The target is a DUF1844 domain-containing protein from Nostocales.

Target sequence: MVNYVPTFLGSVQKAIACTPNNNPNTEAYTQEVLPAARKIRQLAEELGKNQPSTEQMKEAISLLVKIFEVKQVDMEERRERLEEILNIHQLQNTFPEIMSSLKEPILI

Starting nanobody, numbered sequentially along the chain: QVQLQESGGGLVQAGGSLRLSCAASGNITSGDDMGWYRQAPGKEREFVAGILDGFTSYADSVKGRFTISRDNAKNTVYLQMNSLKPEDTAVYYCAADNDEPYRLYWGQGTQVTVSS

Co-folded model of the target and the binder:
Amino acid sequence: MVNYVPTFLGSVQKAIACTPNNNPNTEAYTQEVLPAARKIRQLAEELGKNQPSTEQMKEAISLLVKIFEVKQVDMEERRERLEEILNIHQLQNTFPEIMSSLKEPILI
Amino acid sequence: QVQLQESGGGLVQAGGSLRLSCAASGNITSGDDMGWYRQAPGKEREFVAGILDGFTSYADSVKGRFTISRDNAKNTVYLQMNSLKPEDTAVYYCAADNDEPYRLYWGQGTQVTVSS
């Protein structure tokens, strides 16, 4: 695959593909992950190279977070993947609530 | 419909290697998600490795030891298992999905037994 400047939805799709399914309930994958991933793929196909709206980006991030929850992705990996997407696409100031929720206190 | 047939399982000494194969037939294309799960006696089925569009993912327990790959011309996915441990003993299942029906297809499984 030729690596090209990623689209926002392409970055979301990569995060889905690169995260393991840690949930032993494989029916949850079928019932929750596959439909959410399909919605993201359909939106990417409809937009092609066009930039999604802010509302479309919010929906895609919400679907990604749902996929991470169902897959039981480690919380640090969820944070790293979401931060990467926001940083690559310069969205840290567009979605400050997401950036706030990614910070965790250091507990000793 | 999709049919999945695993092969390559067997008995191997700890530290050894095995390569599993899963041949897919039916309504599946090179863009479809394929992967491996395993189930040890008395345990739940757990994810091992997945491959989609050249992107791979691995359970933490197998990272660095197992490698998933795919031959799209043959619709076959492979799991190269190196540095095998007794804890890797399980039935290994090939899994696939396709976009048209939202379901996960399973093979019948192949036994891998790692002796100490």

All structures here are computed, and every effect on binding is inferred from those models rather than measured.

## Mutant 1: positions 53 and 102

With Asp53Glu in CDR2 and Tyr102Asp in CDR3, the modelled interaction gets much weaker. In the parent sequence, binder Asp53 only grazes target Met1, whereas Tyr102 lies against target Leu34, Pro35 and Arg38 and hydrogen-bonds to the arginine. Losing that ring is the likelier cause, but the mutant has no reliable pose to inspect.

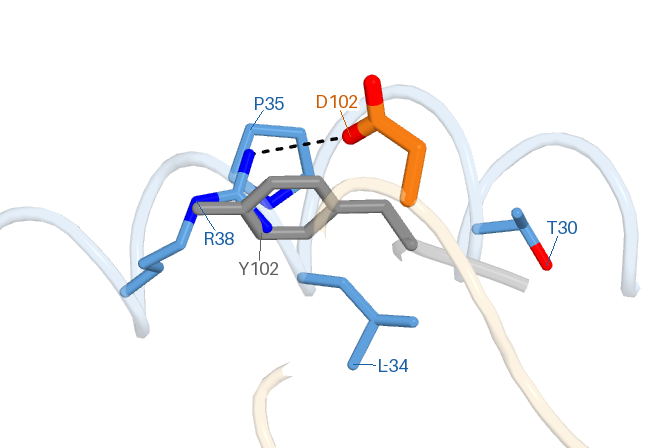
Tyr102Asp near Leu34, Pro35 and Arg38, with the old side chain gray, the new one orange and target residues blue. The close-ups each come from a single predicted structure, whose polar contacts are dashed; the text follows the consensus of the predictions, so the two can differ.

## Mutant 2: positions 97, 102 and 103

The CDR3 replacements Asp97Glu, Tyr102Asn and Arg103Glu together weaken the modelled interaction sharply. Binder Asp97 normally rests on target Leu34, and Arg103 just brushes Thr30 and Leu34. A short asparagine probably covers little of the surface that Tyr102 occupies, though no dependable complex emerges and the three effects cannot be separated.

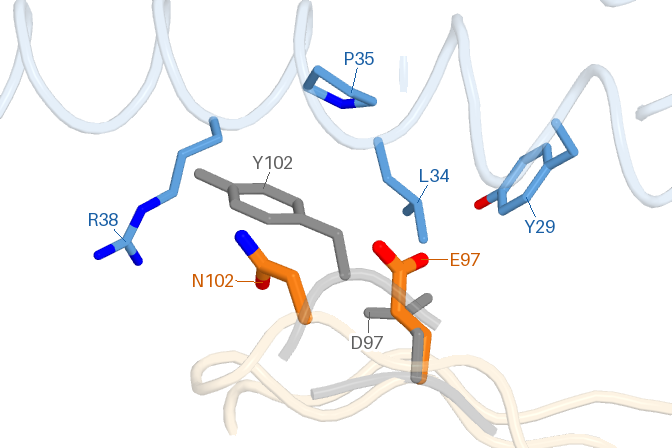
Tyr102Asn and Asp97Glu overlaid on the parent pose, near target Tyr29, Leu34, Pro35 and Arg38.

## Mutant 3: position 102

Tyr102Lys alone makes the modelled interaction far weaker. The binder's placement becomes uncertain. Lysine is long, but it puts a positive charge where the tyrosine hydrogen-bonds to target Arg38, so repulsion is a plausible explanation.

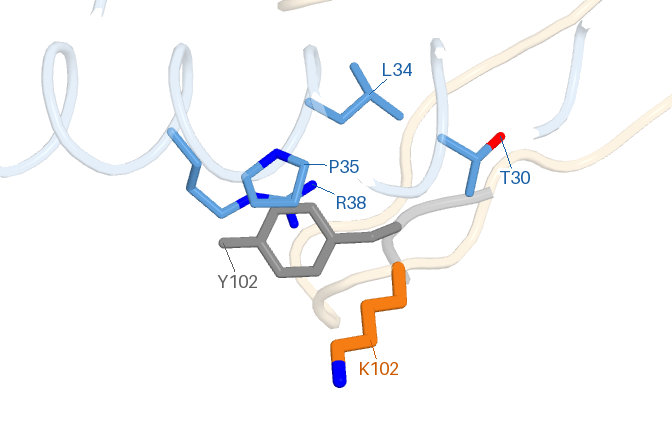
Tyr102Lys beside target Leu34, Pro35 and Arg38.

## Mutant 4: position 102

With only Tyr102Asp, the modelled interaction is much weaker, and again no trustworthy pose results. This replacement is therefore enough to account for mutant 1. Its charge complements target Arg38, but aspartate may be too short to reach the arginine while also covering Leu34 and Pro35.

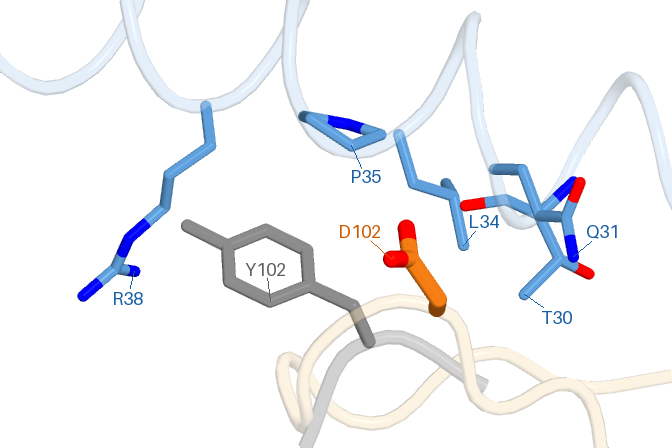
Tyr102Asp overlaid on the parent pose, near target Leu34, Pro35 and Arg38.

## Mutant 5: positions 33, 55 and 99

Combining Asp33Arg in CDR1, Phe55Tyr in CDR2 and Asp99Glu in CDR3 strengthens the modelled interaction. Binder Arg33 retains the hydrogen bond to target Tyr29, although it sits near the like-charged Lys71. Tyr55 covers target Lys14, Ala17 and Cys18 as phenylalanine does. The longer Glu99 keeps the salt bridge to target Arg41 and adds packing against Arg38 and Arg41. No single replacement can be credited, and all three enter the parent sequence.

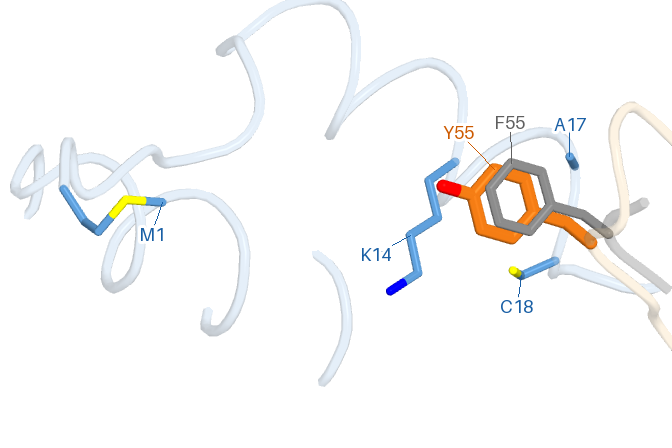
Phe55Tyr beside target Lys14, Ala17 and Cys18.

## Mutant 6: position 57

Ser57Thr in CDR2 leaves the modelled interaction far weaker. The serine sits against target Cys18 and Thr19. Threonine keeps those contacts, reaches Pro20 and hydrogen-bonds to the backbone of Ala17 and Cys18, so the contacts do not explain the loss. Its branched side chain may fit awkwardly at the end of this target helix. Ser57 stays.

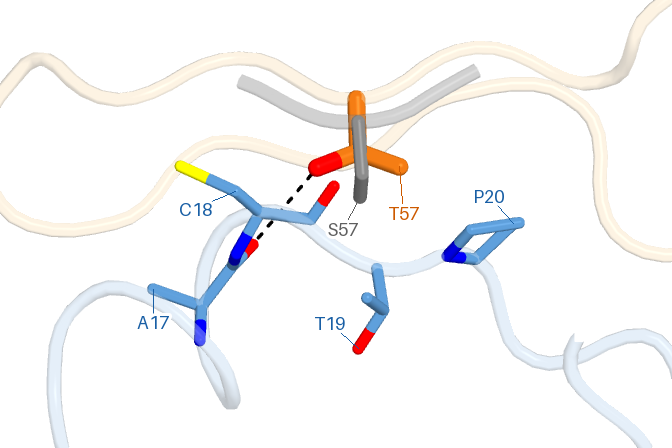
Ser57Thr beside target Ala17, Cys18, Thr19 and Pro20.

## Mutant 7: positions 97 and 102

The modelled interaction gets stronger with Asp97Glu and Tyr102Glu. Binder Glu97 hydrogen-bonds to target Tyr29 and lies against Tyr29 and Leu34, as Asp97 does in the current parent. Glu102 preserves the tyrosine's contact with target Leu34 and Pro35 and forms a salt bridge to Arg38. Elsewhere, binder Glu100 gains a salt bridge to Arg41, while Leu104 leaves Thr30.

Glutamate's extra methylene may provide the reach that aspartate lacks at 102, although the surrounding sequence also differs from mutant 4. Both replacements are carried forward.

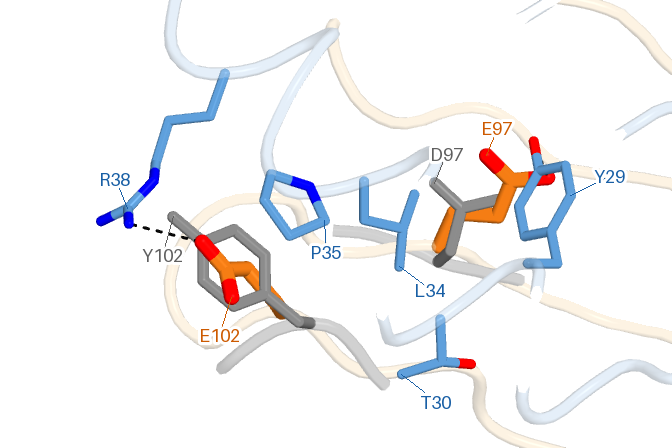
Tyr102Glu and Asp97Glu near target Tyr29, Leu34, Pro35 and Arg38.

## Mutant 8: positions 33, 58 and 102

Arg33Phe, Tyr58Phe and Glu102Tyr produce a much weaker modelled interaction. No reliable pose remains. Phenylalanine cannot supply the hydrogen bond that binder Arg33 now makes to the backbone of target Thr19, and tyrosine cannot form Glu102's salt bridge to Arg38. Tyr58 in CDR2 has only a glancing contact with target Pro20. Since earlier parents accommodate Tyr102, that reversion alone seems unlikely to explain so large a loss.

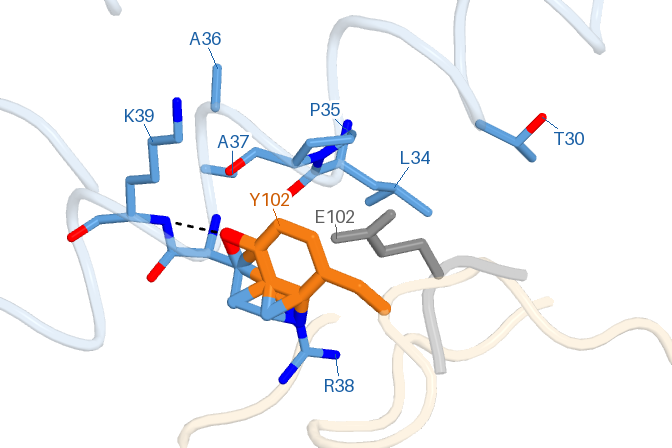
Glu102Tyr near target Leu34, Pro35 and Arg38.

## Mutant 9: positions 55, 99 and 100

After Tyr55Met, Glu99Leu and Glu100His, the modelled interaction is essentially unchanged. Binder Met55 covers the same target patch as tyrosine. Leu99 gives up the salt bridge to target Arg41 but lies against Leu34, Ala37, Arg38 and Arg41. His100 exchanges salt bridges to both arginines for a hydrogen bond to Arg38. The backbone of binder Gly31 also hydrogen-bonds to Arg41, and Glu102 packs against Arg38. These gains may offset the lost charge pairs. The parent sequence is retained.

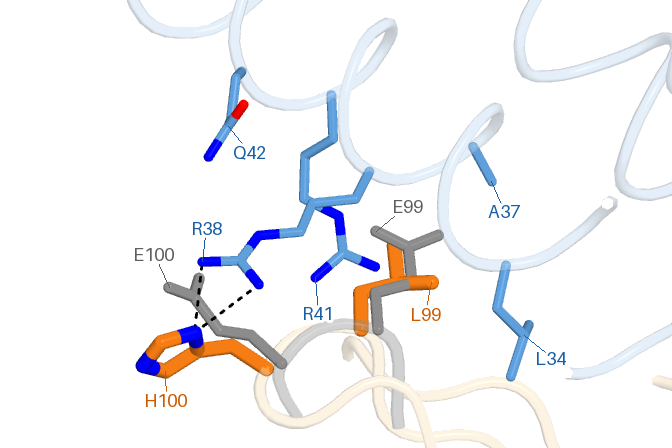
Glu99Leu and Glu100His near target Leu34, Ala37, Arg38 and Arg41.

## Mutant 10: positions 57, 58 and 100

The modelled interaction weakens greatly under Ser57Asp, Tyr58Met and Glu100Gly. The complex is too uncertain to read. Glycine removes the side chain that pairs with target Arg38 and Arg41, methionine replaces a marginal contact with Pro20, and aspartate brings charge to the site beside Cys18 and Thr19. Given mutant 6, position 57 is a reasonable suspect, though it is not isolated here.

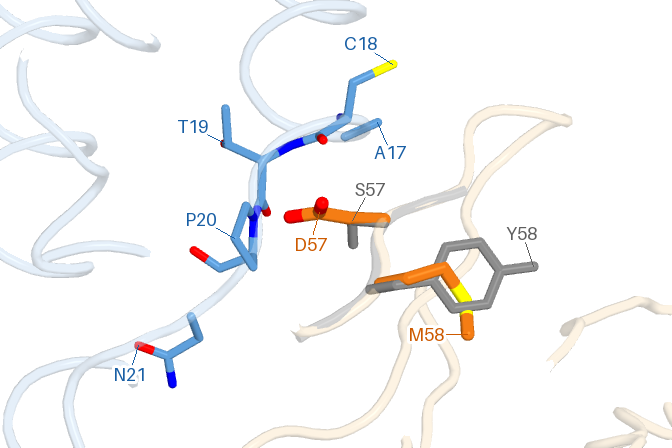
Ser57Asp and Tyr58Met overlaid on the parent pose, near target Cys18, Thr19 and Pro20.

## Mutant 11: position 101

Pro101Glu in CDR3 yields a stronger modelled interaction. Neither residue makes a persistent contact with the target, so the effect appears indirect. Binder Glu102 gains packing against target Arg38, while Glu100 loses that packing but keeps its salt bridges. Removing proline may let the loop settle differently, and the added negative charge may suit the nearby target arginines. Glu101 joins the parent sequence.

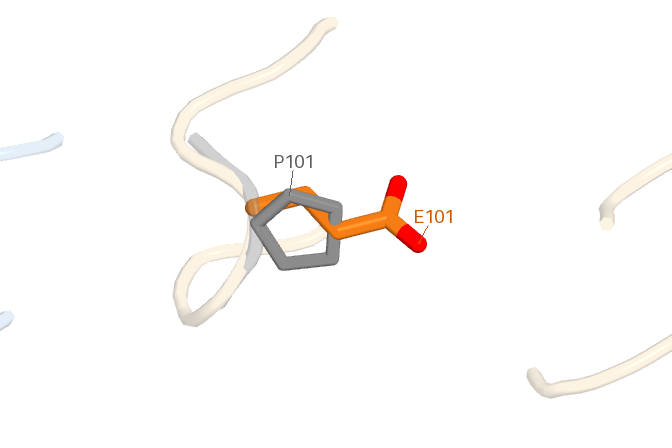
Pro101Glu, with no target residue close enough to be drawn.

## Mutant 12: positions 55, 57 and 100

Together, Tyr55Trp, Ser57Met and Glu100His make the modelled interaction far weaker. Binder Trp55 still covers target Lys14, Ala17 and Cys18, and Met57 extends to Pro20, but His100 trades the arginine salt bridges for a backbone hydrogen bond to Arg38. Other contacts disappear too: binder Arg33 with target Thr19, and framework Tyr37 and Phe47 lose their packing on Thr26 and Asn21, respectively. Because mutant 9 tolerates His100, the bulkier CDR2 side chains may be shifting the binder.

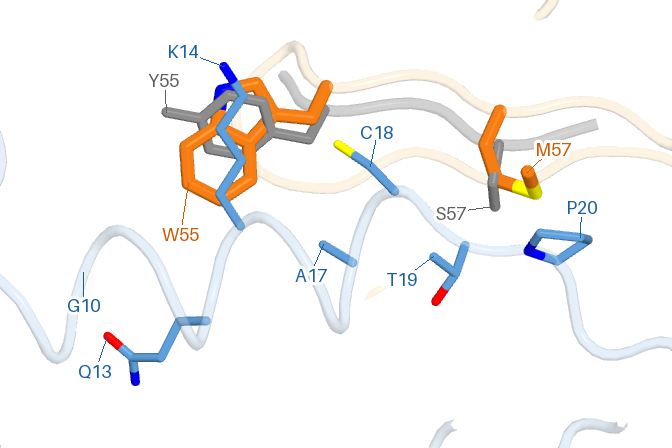
Tyr55Trp and Ser57Met beside target Lys14, Ala17, Cys18, Thr19 and Pro20.

## Mutant 13: position 33

Reverting with Arg33Asp weakens the modelled interaction. In this parent, binder Arg33 lies against target Ala17 and hydrogen-bonds to the backbone of Ile16, Ala17 and Thr19. Aspartate loses all of this and only skims Tyr29. Arginine's reach and hydrogen-bond donors apparently outweigh any repulsion from target Lys71, so it stays.

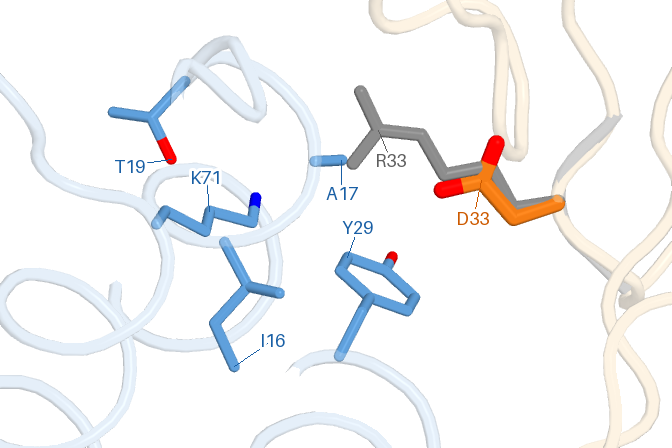
Arg33Asp near target Ile16, Ala17, Thr19, Tyr29 and Lys71.

## Mutant 14: positions 97 and 100

Glu97Asp with Glu100Gly leaves the modelled interaction about level. Binder Asp97 reproduces glutamate's contacts with target Tyr29 and Leu34. Gly100 loses the salt bridges to Arg38 and Arg41, but its backbone hydrogen-bonds to Arg38. Those bridges seem dispensable, perhaps because binder Glu99 and Glu102 pair with the same arginines. Neither replacement is kept.

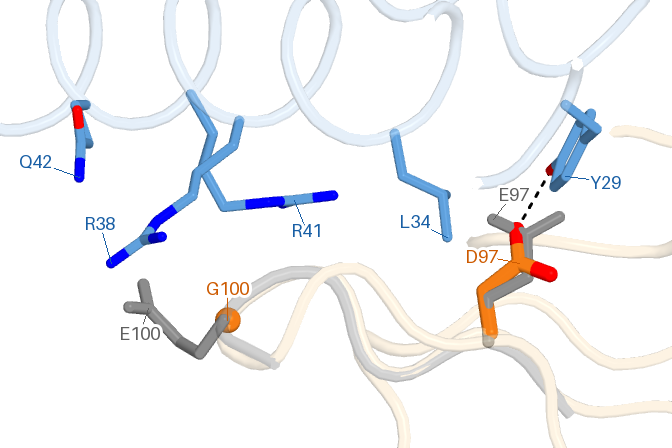
Glu97Asp and Glu100Gly near target Tyr29, Leu34, Arg38 and Arg41.

## Mutant 15: positions 57, 99 and 102

A weaker modelled interaction follows Ser57Gly, Glu99Pro and Glu102Leu. Binder Gly57 makes only faint contact with target Ala17 and Cys18. Pro99 touches Arg38 but loses Ala37 and the salt bridge to Arg41, while Leu102 preserves the packing without the bridge to Arg38. Binder Asp32 picks up a salt bridge to Arg41, and Tyr37 comes off Thr26. The lost charge pairs probably contribute, but the effects are mixed.

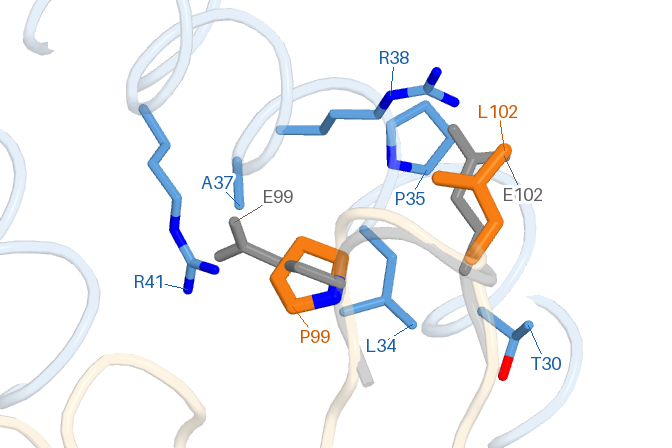
Glu102Leu and Glu99Pro near target Leu34, Pro35, Ala37, Arg38 and Arg41.

## Mutant 16: position 55

With Tyr55Gln, the modelled interaction gets weaker. Glutamine touches the same target residues, Lys14, Ala17 and Cys18, but binder Arg33 loses its hydrogen bond to the Thr19 backbone. A polar amide may cover this largely nonpolar patch less well than a ring or methionine does. Tyr55 is retained.

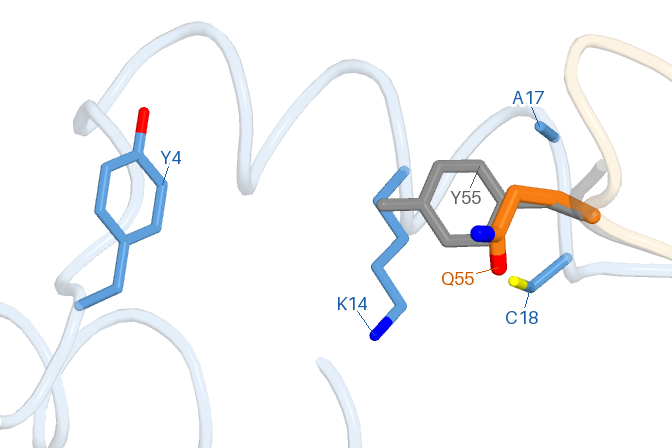
Tyr55Gln beside target Tyr4, Lys14, Ala17 and Cys18.

## What the predictions favor

The best design is mutant 11, which carries Asp33Arg, Phe55Tyr, Asp97Glu, Asp99Glu, Pro101Glu and Tyr102Glu. Its modelled interaction is far stronger than that of the starting nanobody, and its interface is predicted with confidence.

Final sequence: QVQLQESGGGLVQAGGSLRLSCAASGNITSGDRMGWYRQAPGKEREFVAGILDGYTSYADSVKGRFTISRDNAKNTVYLQMNSLKPEDTAVYYCAAENEEEERLYWGQGTQVTVSS

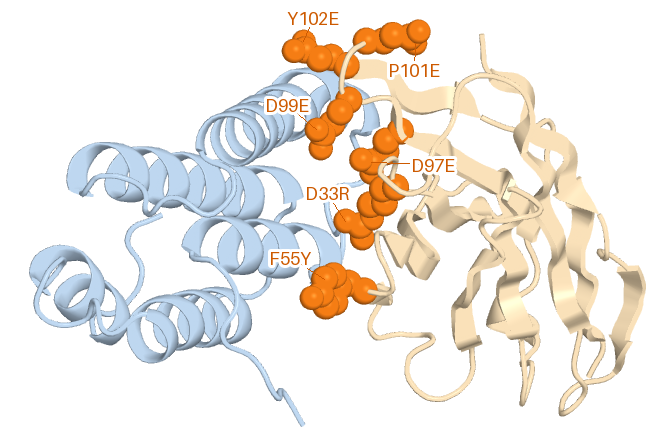
The final complex, with the target pale blue, the binder pale orange and the side chains that differ from the start as orange spheres.

Around target Leu34, Pro35, Arg38 and Arg41, the predictions favor an acidic CDR3 with side chains long enough to pack as well as pair. Binder Glu102 does both, whereas aspartate and lysine fare badly there in the starting background. Glu99 pairs with Arg41, although leucine is tolerated alongside other replacements. Glutamate beats proline at 101 without steady contact. Position 100 appears permissive, and either acid at 97 engages Tyr29.

Around target residues 14 to 20, the models prefer arginine at binder position 33 to reach the backbone, an aromatic such as tyrosine at 55, and serine at 57. Aspartate at 33 and glutamine at 55 are best avoided. Position 57 deserves particular caution: every mutant that alters it has weaker predicted binding, though only threonine is tested alone.

The remaining contacts come from binder Leu52 on target Ala17, Leu104 on Thr30, and framework Tyr37, Glu44, Phe47 and Trp106 along Pro20, Asn21, Pro24 and Thr26. These positions are never varied, so their best side chains remain unknown, but the favored model keeps them all against the target.